Minibinder design against human CEACAM7

The starting design is a 64-residue, three-helix minibinder that sits against strands and neighboring loops of the human cell adhesion molecule CEACAM7, mainly through helix 2. All structures and binding outcomes here are computed, not measured.

Target sequence: TNIDVVPFNVAEGKEVLLVVHNESQNLYGYNWYKGERVHANYRIIGYVKNISQENAPGPAHNGRETIYPNGTLLIQNVTHNDAGIYTLHVIKENLVNEEVTRQFYVFSEPPKPSITSNNFNPVENKDIVVLTCQPETQNTTYLWWVNNQSLLVSPRLLLSTDNRTLVLLSATKNDIGPYECEIQNPVGASRSDPVTLNVRYESVQAS

Starting binder sequence: DFEERLDAFIERAAGLLRELTDDPDVQRLIARILVEQVIARGEAGDDPDALFEIAYERLRARLQ

Here is the predicted structure of the unmutated complex.
Amino acid sequence: TNIDVVPFNVAEGKEVLLVVHNESQNLYGYNWYKGERVHANYRIIGYVKNISQENAPGPAHNGRETIYPNGTLLIQNVTHNDAGIYTLHVIKENLVNEEVTRQFYVFSEPPKPSITSNNFNPVENKDIVVLTCQPETQNTTYLWWVNNQSLLVSPRLLLSTDNRTLVLLSATKNDIGPYECEIQNPVGASRSDPVTLNVRYESVQAS
Amino acid sequence: DFEERLDAFIERAAGLLRELTDDPDVQRLIARILVEQVIARGEAGDDPDALFEIAYERLRARLQ
Repeated sequence: TNIDVVPFNVAEGKEVLLVVHNESQNLYGYNWYKGERVHANYRIIGYVKNISQENAPGPAHNGRETIYPNGTLLIQNVTHNDAGIYTLHVIKENLVNEEVTRQFYVFSEPPKPSITSNNFNPVENKDIVVLTCQPETQNTTYLWWVNNQSLLVSPRLLLSTDNRTLVLLSATKNDIGPYECEIQNPVGASRSDPVTLNVRYESVQAS
Repeated sequence: DFEERLDAFIERAAGLLRELTDDPDVQRLIARILVEQVIARGEAGDDPDALFEIAYERLRARLQ
């Protein structure tokens, strides 16, 4: 028996299918369990195939799970507590039952980031600018966009190793922006509102 | 201790860092980024003295 998890990384509030592919004959039914082992207290839901062809909710059932006649399990409105390992117990006539485990992970959508800075009004060729993508998050990737294009590496830029902090060592008129940062995780991406710099001339004599 | 070595690097590079900014928090940020880049690129291998030396040269080169 093979099980495909769709998707392996599930956004909170969405659904996951544990799709069962089983070509075996003479099955009595299926039971799904939360965890690595078959244990009566963790039975979620089962399907009785040969006698009554009906669903059999277990003590771990919470109303968000549906089992199909082929053993496929649907979990709707997924929460972080749903993440982890699930065991399918295939009940066969020959007393050699089959156990197959799969897992999925649950993530919240990334938060919409904002860009903070030490100085939105730099003097050209003089002032350093630090742009930070907030908030700091775990298990995420940060990206920067300048003028609607991916950030290009240059000698005037420093980018922290986690890509969250962008340092302009010397601001120029070409550095006005707009700047956007993006937080990505396995289930989505969220991009900041654009930010521009007010780049000022070095010095101007009063006239 | 990495933070102690970073503090020593900042003291050594104080003149160069002040050319960029008078803000000590930004000076530390720049120093940390440069050192962490040398680590991430594997440029110093297992030699911690080389790590800070490469970072120093890179800071100096960026001011040229």

Along helix 2, Val26, Leu29, Ile30, Ile33 and Leu34 cover a largely hydrophobic target patch comprising Ile128, Val130, Leu158, Ser160 and Thr165. Binder Leu20, on helix 1, meets target Leu169, while binder Gln37 and Arg62 hydrogen-bond to the target backbone. Each variant edits the baseline, the best binder so far.

Variant 1. T21Y replaces a loop threonine that grazes target Ile128, and I30L alters a contact with target Ile128 and Leu158. The pair underperforms in silico. No reliable pose emerges, leaving the cause open.

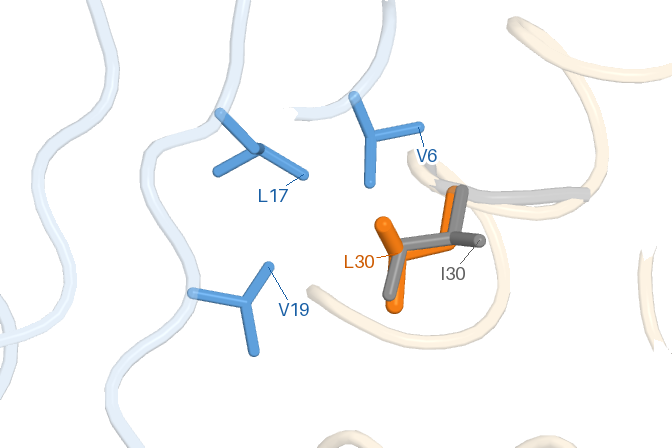
I30L is shown with the old binder overlaid on the new pose, the old side chain gray, the new one orange, and target Val6, Leu17 and Val19 blue. Each close-up shows one of several predicted models, with close polar atoms joined by dashes; the discussion ignores those that don't recur across predictions.

Variant 2. V26M and L29Y enlarge residues that share target Val130 and also touch Ile128 and Thr165, respectively. These edits are expected to hurt. Placement is uncertain, so crowding near Val130 is only a possibility.

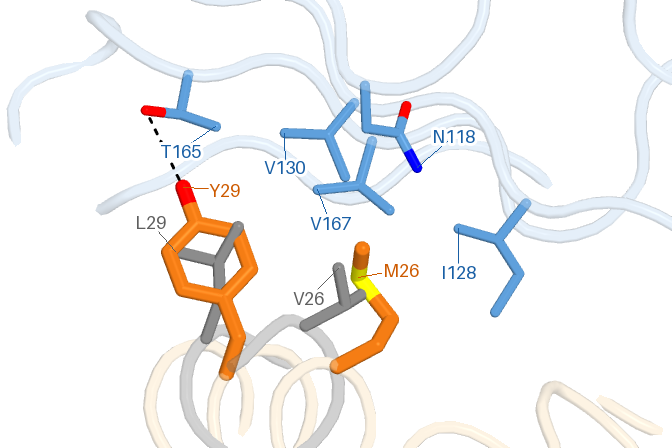
L29Y and V26M appear with target Asn118, Ile128, Val130, Thr165 and Val167.

Variant 3. L29R puts a charge where leucine meets target Val130 and Thr165, while E53D shortens a helix 3 residue with no stable target contact. The combination is predicted to be tolerated, though it does not displace the baseline. Without a dependable pose, it cannot show that arginine fits this patch.

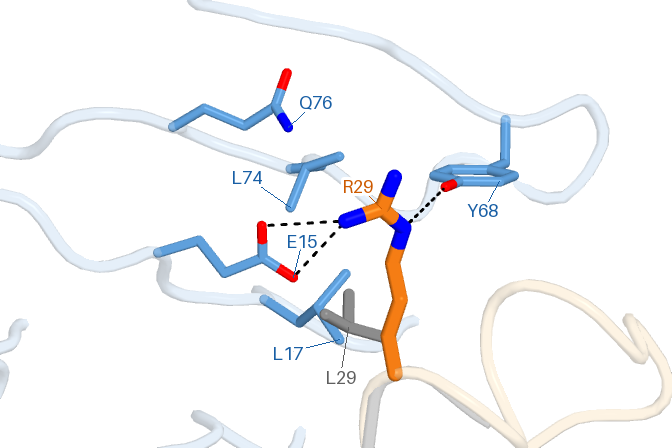
An overlay shows L29R with target Glu15, Leu17, Tyr68, Leu74 and Gln76.

Variant 4. T21Y enlarges the loop residue beside target Ile128, and L29Q makes the contact with target Val130 and Thr165 polar. The result is a poorer predicted binder. Its pose is unresolved, and neither edit can be blamed alone.

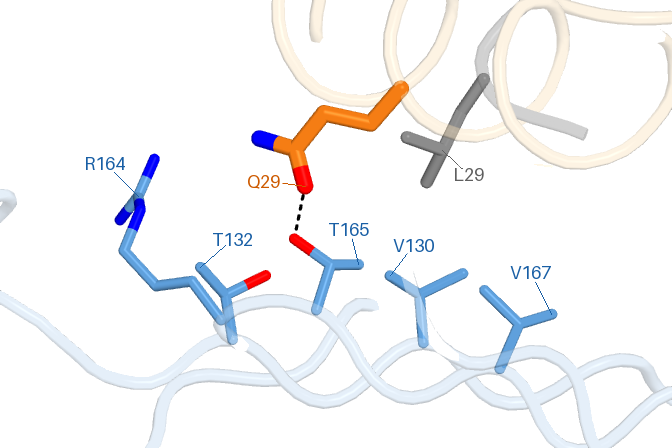
L29Q is drawn with target Val130, Thr132, Arg164, Thr165 and Val167.

Variant 5. L20Y puts an aromatic ring where leucine touches target Leu169, and Q37N shortens the amide bonded to the backbone of target Leu159. This variant greatly outperforms the start in silico and becomes the baseline. Tyr20 lies against target Ile128, and Asn37 keeps the hydrogen bond. Val26 trades target Ile128 and Val130 for Asn118, Ile30 gains target Val167, and target Thr165 passes from Leu29 to Ile33. The broad ring and shorter amide may together seat helix 2 better.

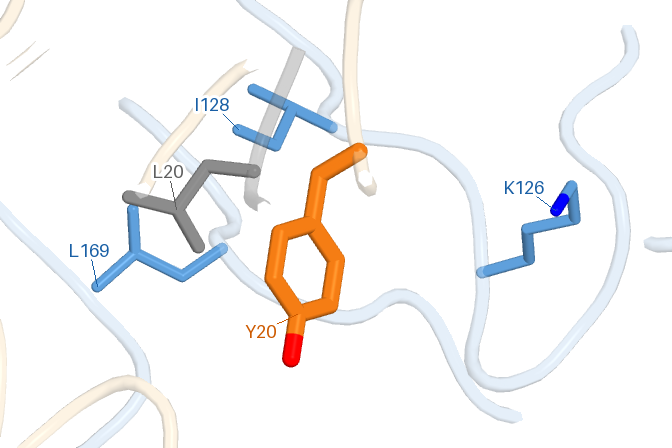
L20Y appears with target Lys126, Ile128 and Leu169.

Variant 6. V26Q, I30W and I33Y change the helix 2 face covering target Asn118, Ile128, Val167, Ser160 and Thr165, while R62Y replaces the arginine bonded to the backbone of target Leu157. Binding is far less likely, by the model. No trustworthy pose results; three added aromatic side chains may be too bulky here.

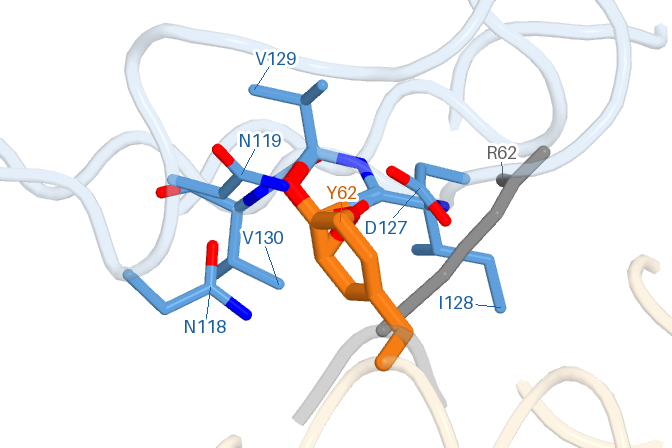
An overlay shows R62Y with target Asn118, Asn119 and Asp127 through Val130.

Variant 7. R18K changes a helix 1 residue without a lasting target contact, and E36D shortens an acid that brushes target Thr161. The pair is predicted to be advantageous, and both edits carry forward. Charges are preserved and contacts are unchanged, so the interface offers no clear explanation.

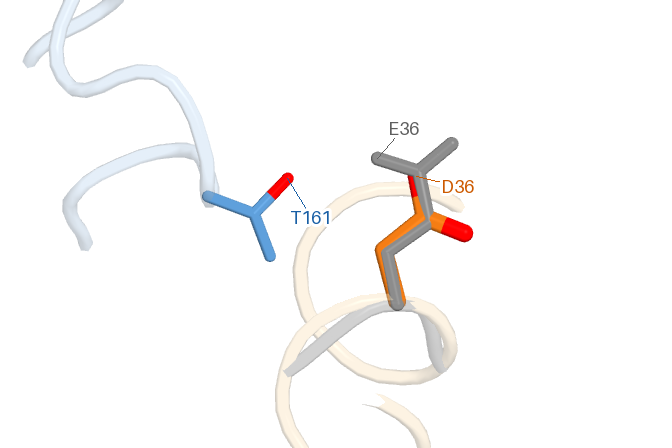
E36D is shown beside target Thr161.

Variant 8. L29I, I33Y and L34Y alter the packing against target Val130, Ser160, Thr165 and Leu158, and N37M replaces the amide bonded to target Leu159. Together they are expected to hurt badly. The pose is unreliable, but methionine cannot donate that hydrogen bond, and the tyrosines may crowd the helix face.

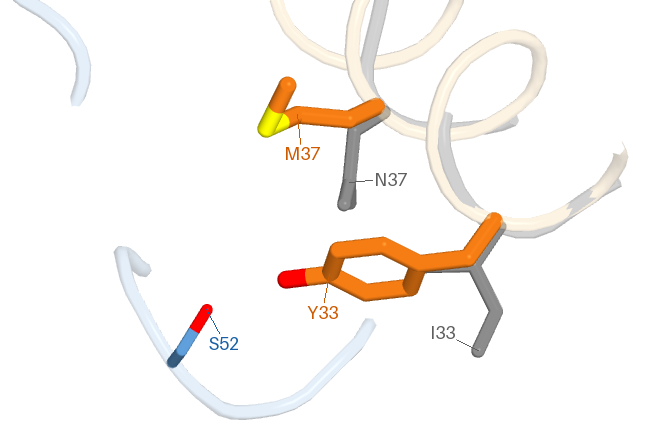
I33Y and N37M are overlaid with target Ser52 in view.

Variant 9. L6F and I10A change helix 1 residues that make no consistent contact with the target. Predicted binding is about the same, and the baseline stays. Neither new residue engages the target, which may explain the tolerance, although Leu29 loses target Val130.

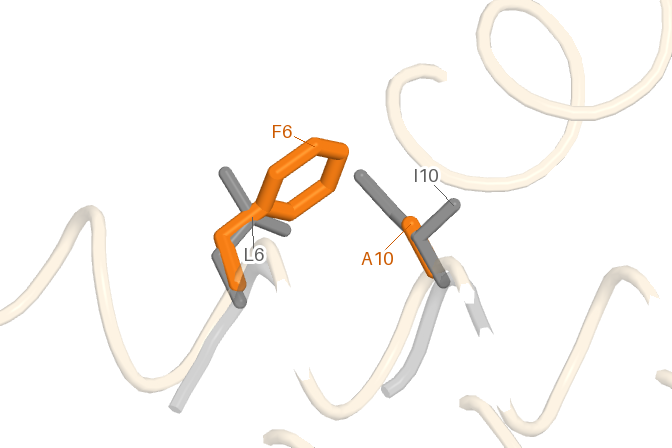
L6F and I10A appear with no target residue close enough to draw.

Variant 10. Y20Q removes the ring on target Ile128, L29Y and I30V reshape contacts with target Val130, Ile128 and Val167, and N37V replaces the partner of target Leu159. This is a much poorer predicted binder, with no well-defined pose. Losing both the ring and the hydrogen-bonding amide plausibly contributes.

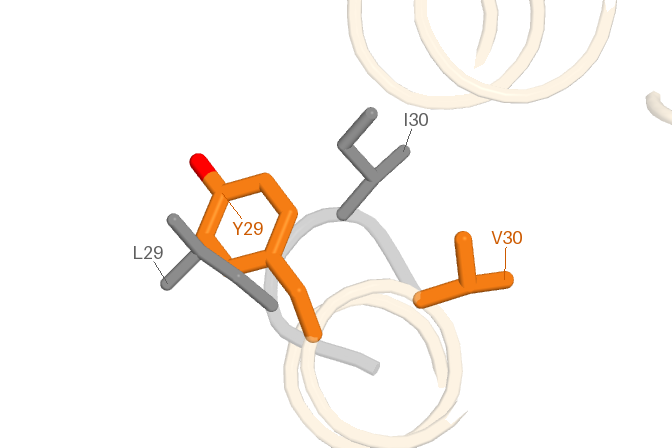
An overlay shows I30V and L29Y with no target residue within drawing range.

Variant 11. V26I adds a methyl group to the residue touching target Asn118, while I10A, G15V and R58D change positions without steady target contacts. The set is expected to help and joins the baseline. Ile26 spans target Asn118 and Val130, Thr21 settles against target Ile128, and Arg62 gains a hydrogen bond to the backbone of target Pro155. Fuller packing may contribute, but the other three edits, still off the interface, could act through the binder's fold.

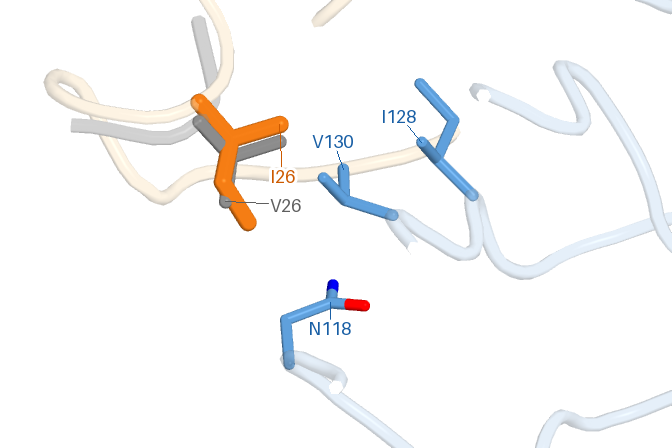
V26I is drawn with target Asn118, Ile128 and Val130.

Variant 12. I26Y and L29H put rings at the positions covering target Val130, I30V trims the contact with target Ile128, Val167 and Leu169, and D36N neutralizes the acid near target Thr161. The variant underperforms severely in silico. Tyr26 keeps its partners, but His29, Val30 and Asn36 make only glancing contact. Tyr20 exchanges packing on target Ile128 for a backbone-to-backbone hydrogen bond, also bonding to target Arg156 and touching Ser170. These polar gains apparently cannot offset looser hydrophobic packing.

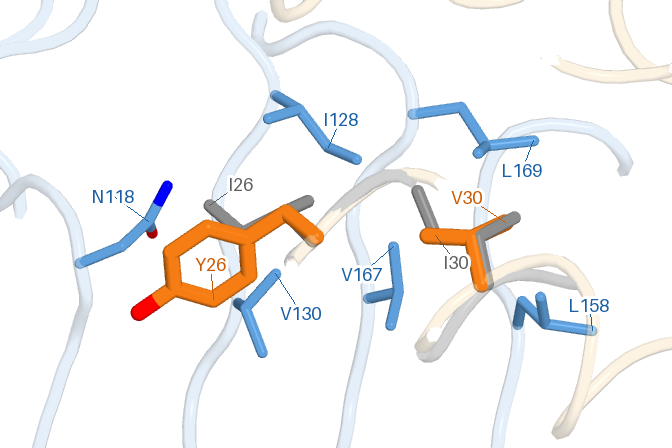
I30V and I26Y appear with target Asn118, Ile128, Val130, Leu158, Val167 and Leu169.

Variant 13. I33W enlarges the residue over target Leu158, Ser160 and Thr165, and N37Q lengthens the amide bonded to target Leu159. The change is predicted to be highly damaging. The binder adopts a different pose, with Trp33 on target Ile128, Leu169 and Ser170 and Gln37 disengaged. Tryptophan probably does not fit the original site.

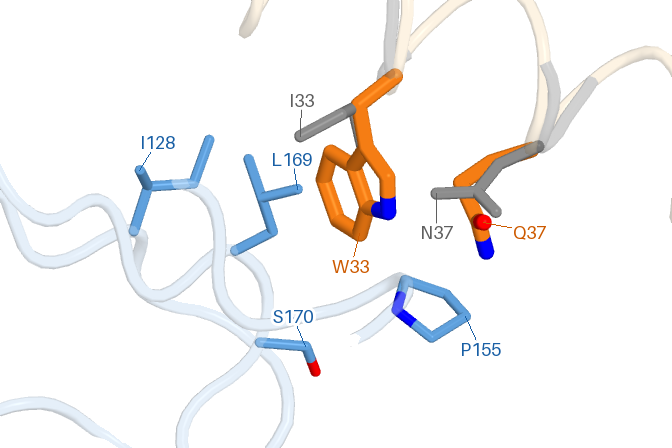
An overlay shows I33W and N37Q with target Ile128, Pro155, Leu169 and Ser170.

Variant 14. L17I alters a faint contact with target Ile128, and Y20I removes the ring lying on target Lys126 and Ile128. By the model, this design is less likely to bind. Ile17 disengages and Ile20 meets target Leu169, while Ile30 and Ile33 lose target Val167 and Thr165, respectively. Those lost contacts arrive in variant 5, suggesting that Tyr20 helps position helix 2.

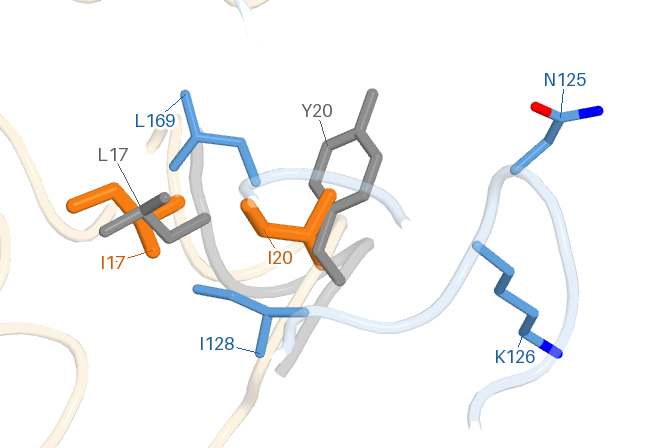
Y20I and L17I are shown with target Asn125, Lys126, Ile128 and Leu169.

Variant 15. I26V restores valine against target Asn118 and Val130, and L34Q makes the contact with target Leu158 polar. The pair slightly underperforms in silico. Both positions keep their partners, but Thr21 and Arg62 lose packing against target Ile128 and Pro155, respectively. Reduced hydrophobic burial may explain the small cost.

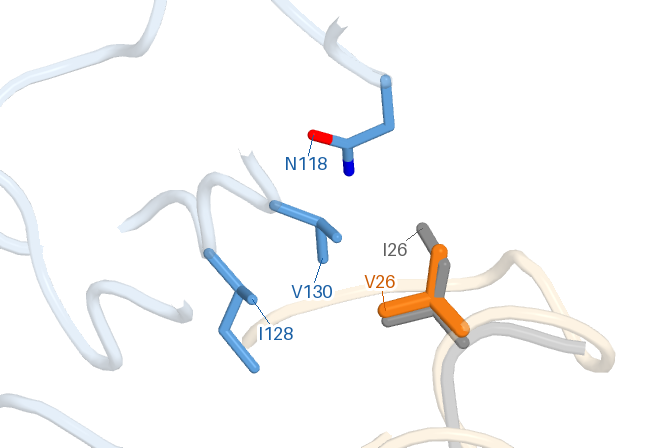
I26V appears with target Asn118, Ile128 and Val130.

Variant 16. Y20L reverts the residue on target Lys126 and Ile128, N37Q reverts the partner of target Leu159, and D58R and A61E change helix 3 positions lacking stable contacts. A poorer predicted binder results. Leu20 retains Ile128, Gln37 keeps its bond, and Arg58 bonds to the backbone of target Leu157. However, the pose shifts: Ile26 exchanges target Asn118 for Ile128, and Ile30 leaves target Ile128 and Val167 for Leu158. This again suggests that Tyr20 and Asn37 favor a better seating.

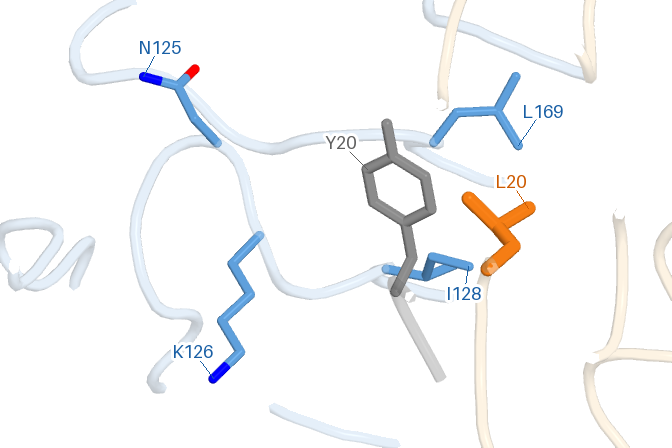
Y20L is drawn with target Asn125, Lys126, Ile128 and Leu169.

Variant 17. Y20W enlarges the ring on target Lys126 and Ile128, and D36S removes the charge beside target Thr161. These edits are expected to hurt greatly. Both positions retain their contacts, Asn37 adds packing and a backbone hydrogen bond with target Thr161, and Ile33 loses target Thr165. Such modest changes do not readily explain so large a drop.

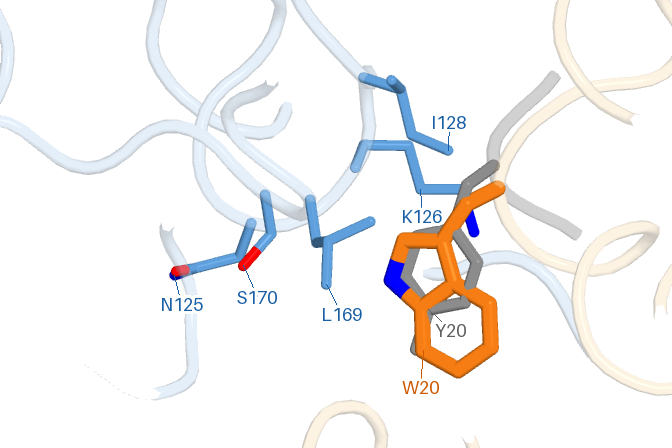
Y20W appears with target Asn125, Lys126, Ile128, Leu169 and Ser170.

Variant 18. T21Y changes a contact with target Ile128, A40D adds charge near target Thr161, and N37I and R62Y replace the side chains bonded to the target backbone at Leu159, Pro155 and Leu157. The model makes binding much less likely. No convincing pose is found, and loss of those hydrogen bonds is a plausible cause.

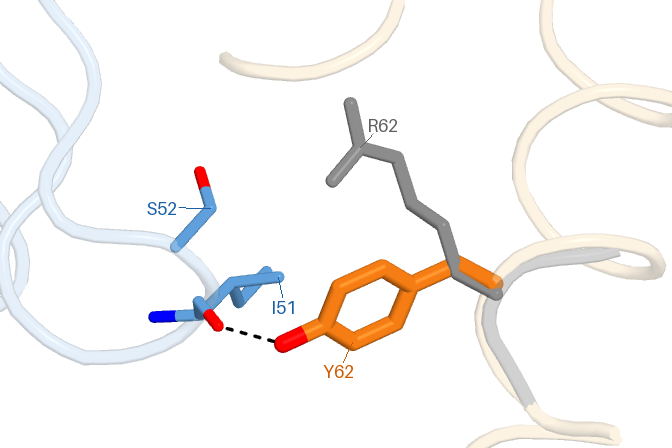
An overlay shows R62Y with target Ile51 and Ser52.

Variant 19. L29R introduces charge against target Val130, and I33A shrinks the residue covering target Leu158, Ser160 and Thr165. The pair is predicted to be very damaging, and its placement is uncertain. Since L29R is tolerated in variant 3, lost Ile33 packing is the likelier cause, although the baselines differ.

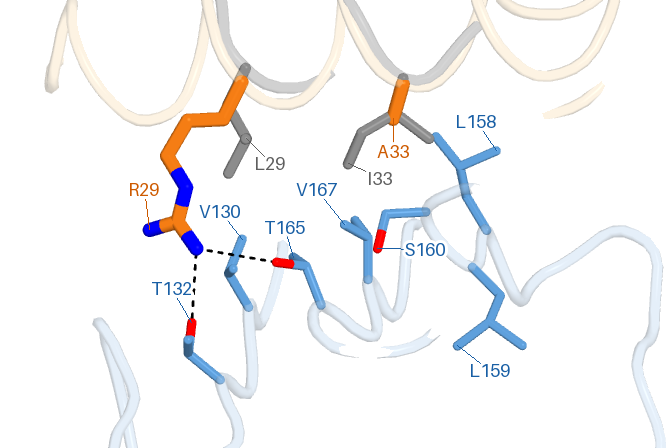
I33A and L29R appear with target residues including Val130, Leu158, Ser160 and Thr165.

The best design is variant 11, carrying I10A, G15V, R18K, L20Y, V26I, E36D, Q37N and R58D. It is a far better predicted binder than the start, with a moderately confident interface.

Final binder sequence: DFEERLDAFAERAAVLLKEYTDDPDIQRLIARILVDNVIARGEAGDDPDALFEIAYEDLRARLQ

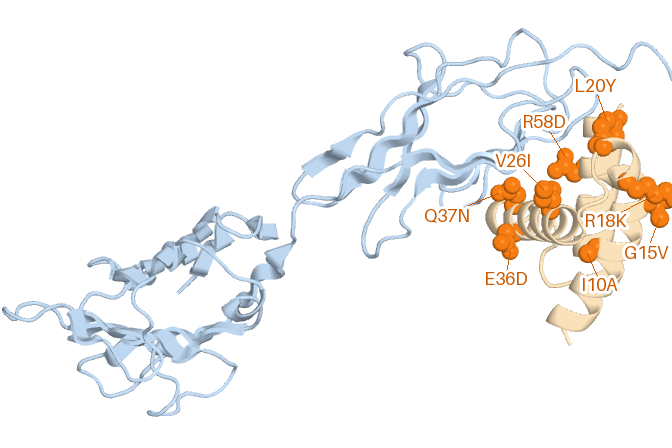
The final complex shows the target in pale blue and the binder in pale orange, with side chains that differ from the start as orange spheres.

The predictions favor a helix of medium-sized aliphatic side chains across this site. Binder Ile26 and Leu29 cover target Val130, Ile30 meets target Ile128, Val167 and Leu169, and Ile33 and Leu34 cover target Leu158. Beside them, the favored design lays Tyr20 on target Lys126 and Ile128, with Thr21 also on Ile128 and Leu63 on target Leu169. Exposed target backbone suits hydrogen-bond donors: Asn37 for Leu159, and Arg62 for Pro155 and Leu157.

The predictions disfavor aromatic residues along the helix 2 contact face, smaller residues at 30 or 33, nonpolar residues at 37, and tyrosine at 21 or 62. Every variant replacing Tyr20 also fares worse, even with tryptophan. Because all edits come in combinations, these individual preferences remain inferences. Overall, the models favor snug hydrophobic packing flanked by bonds to the target backbone, and extra hydrogen bonds do not appear to compensate for disturbing that fit.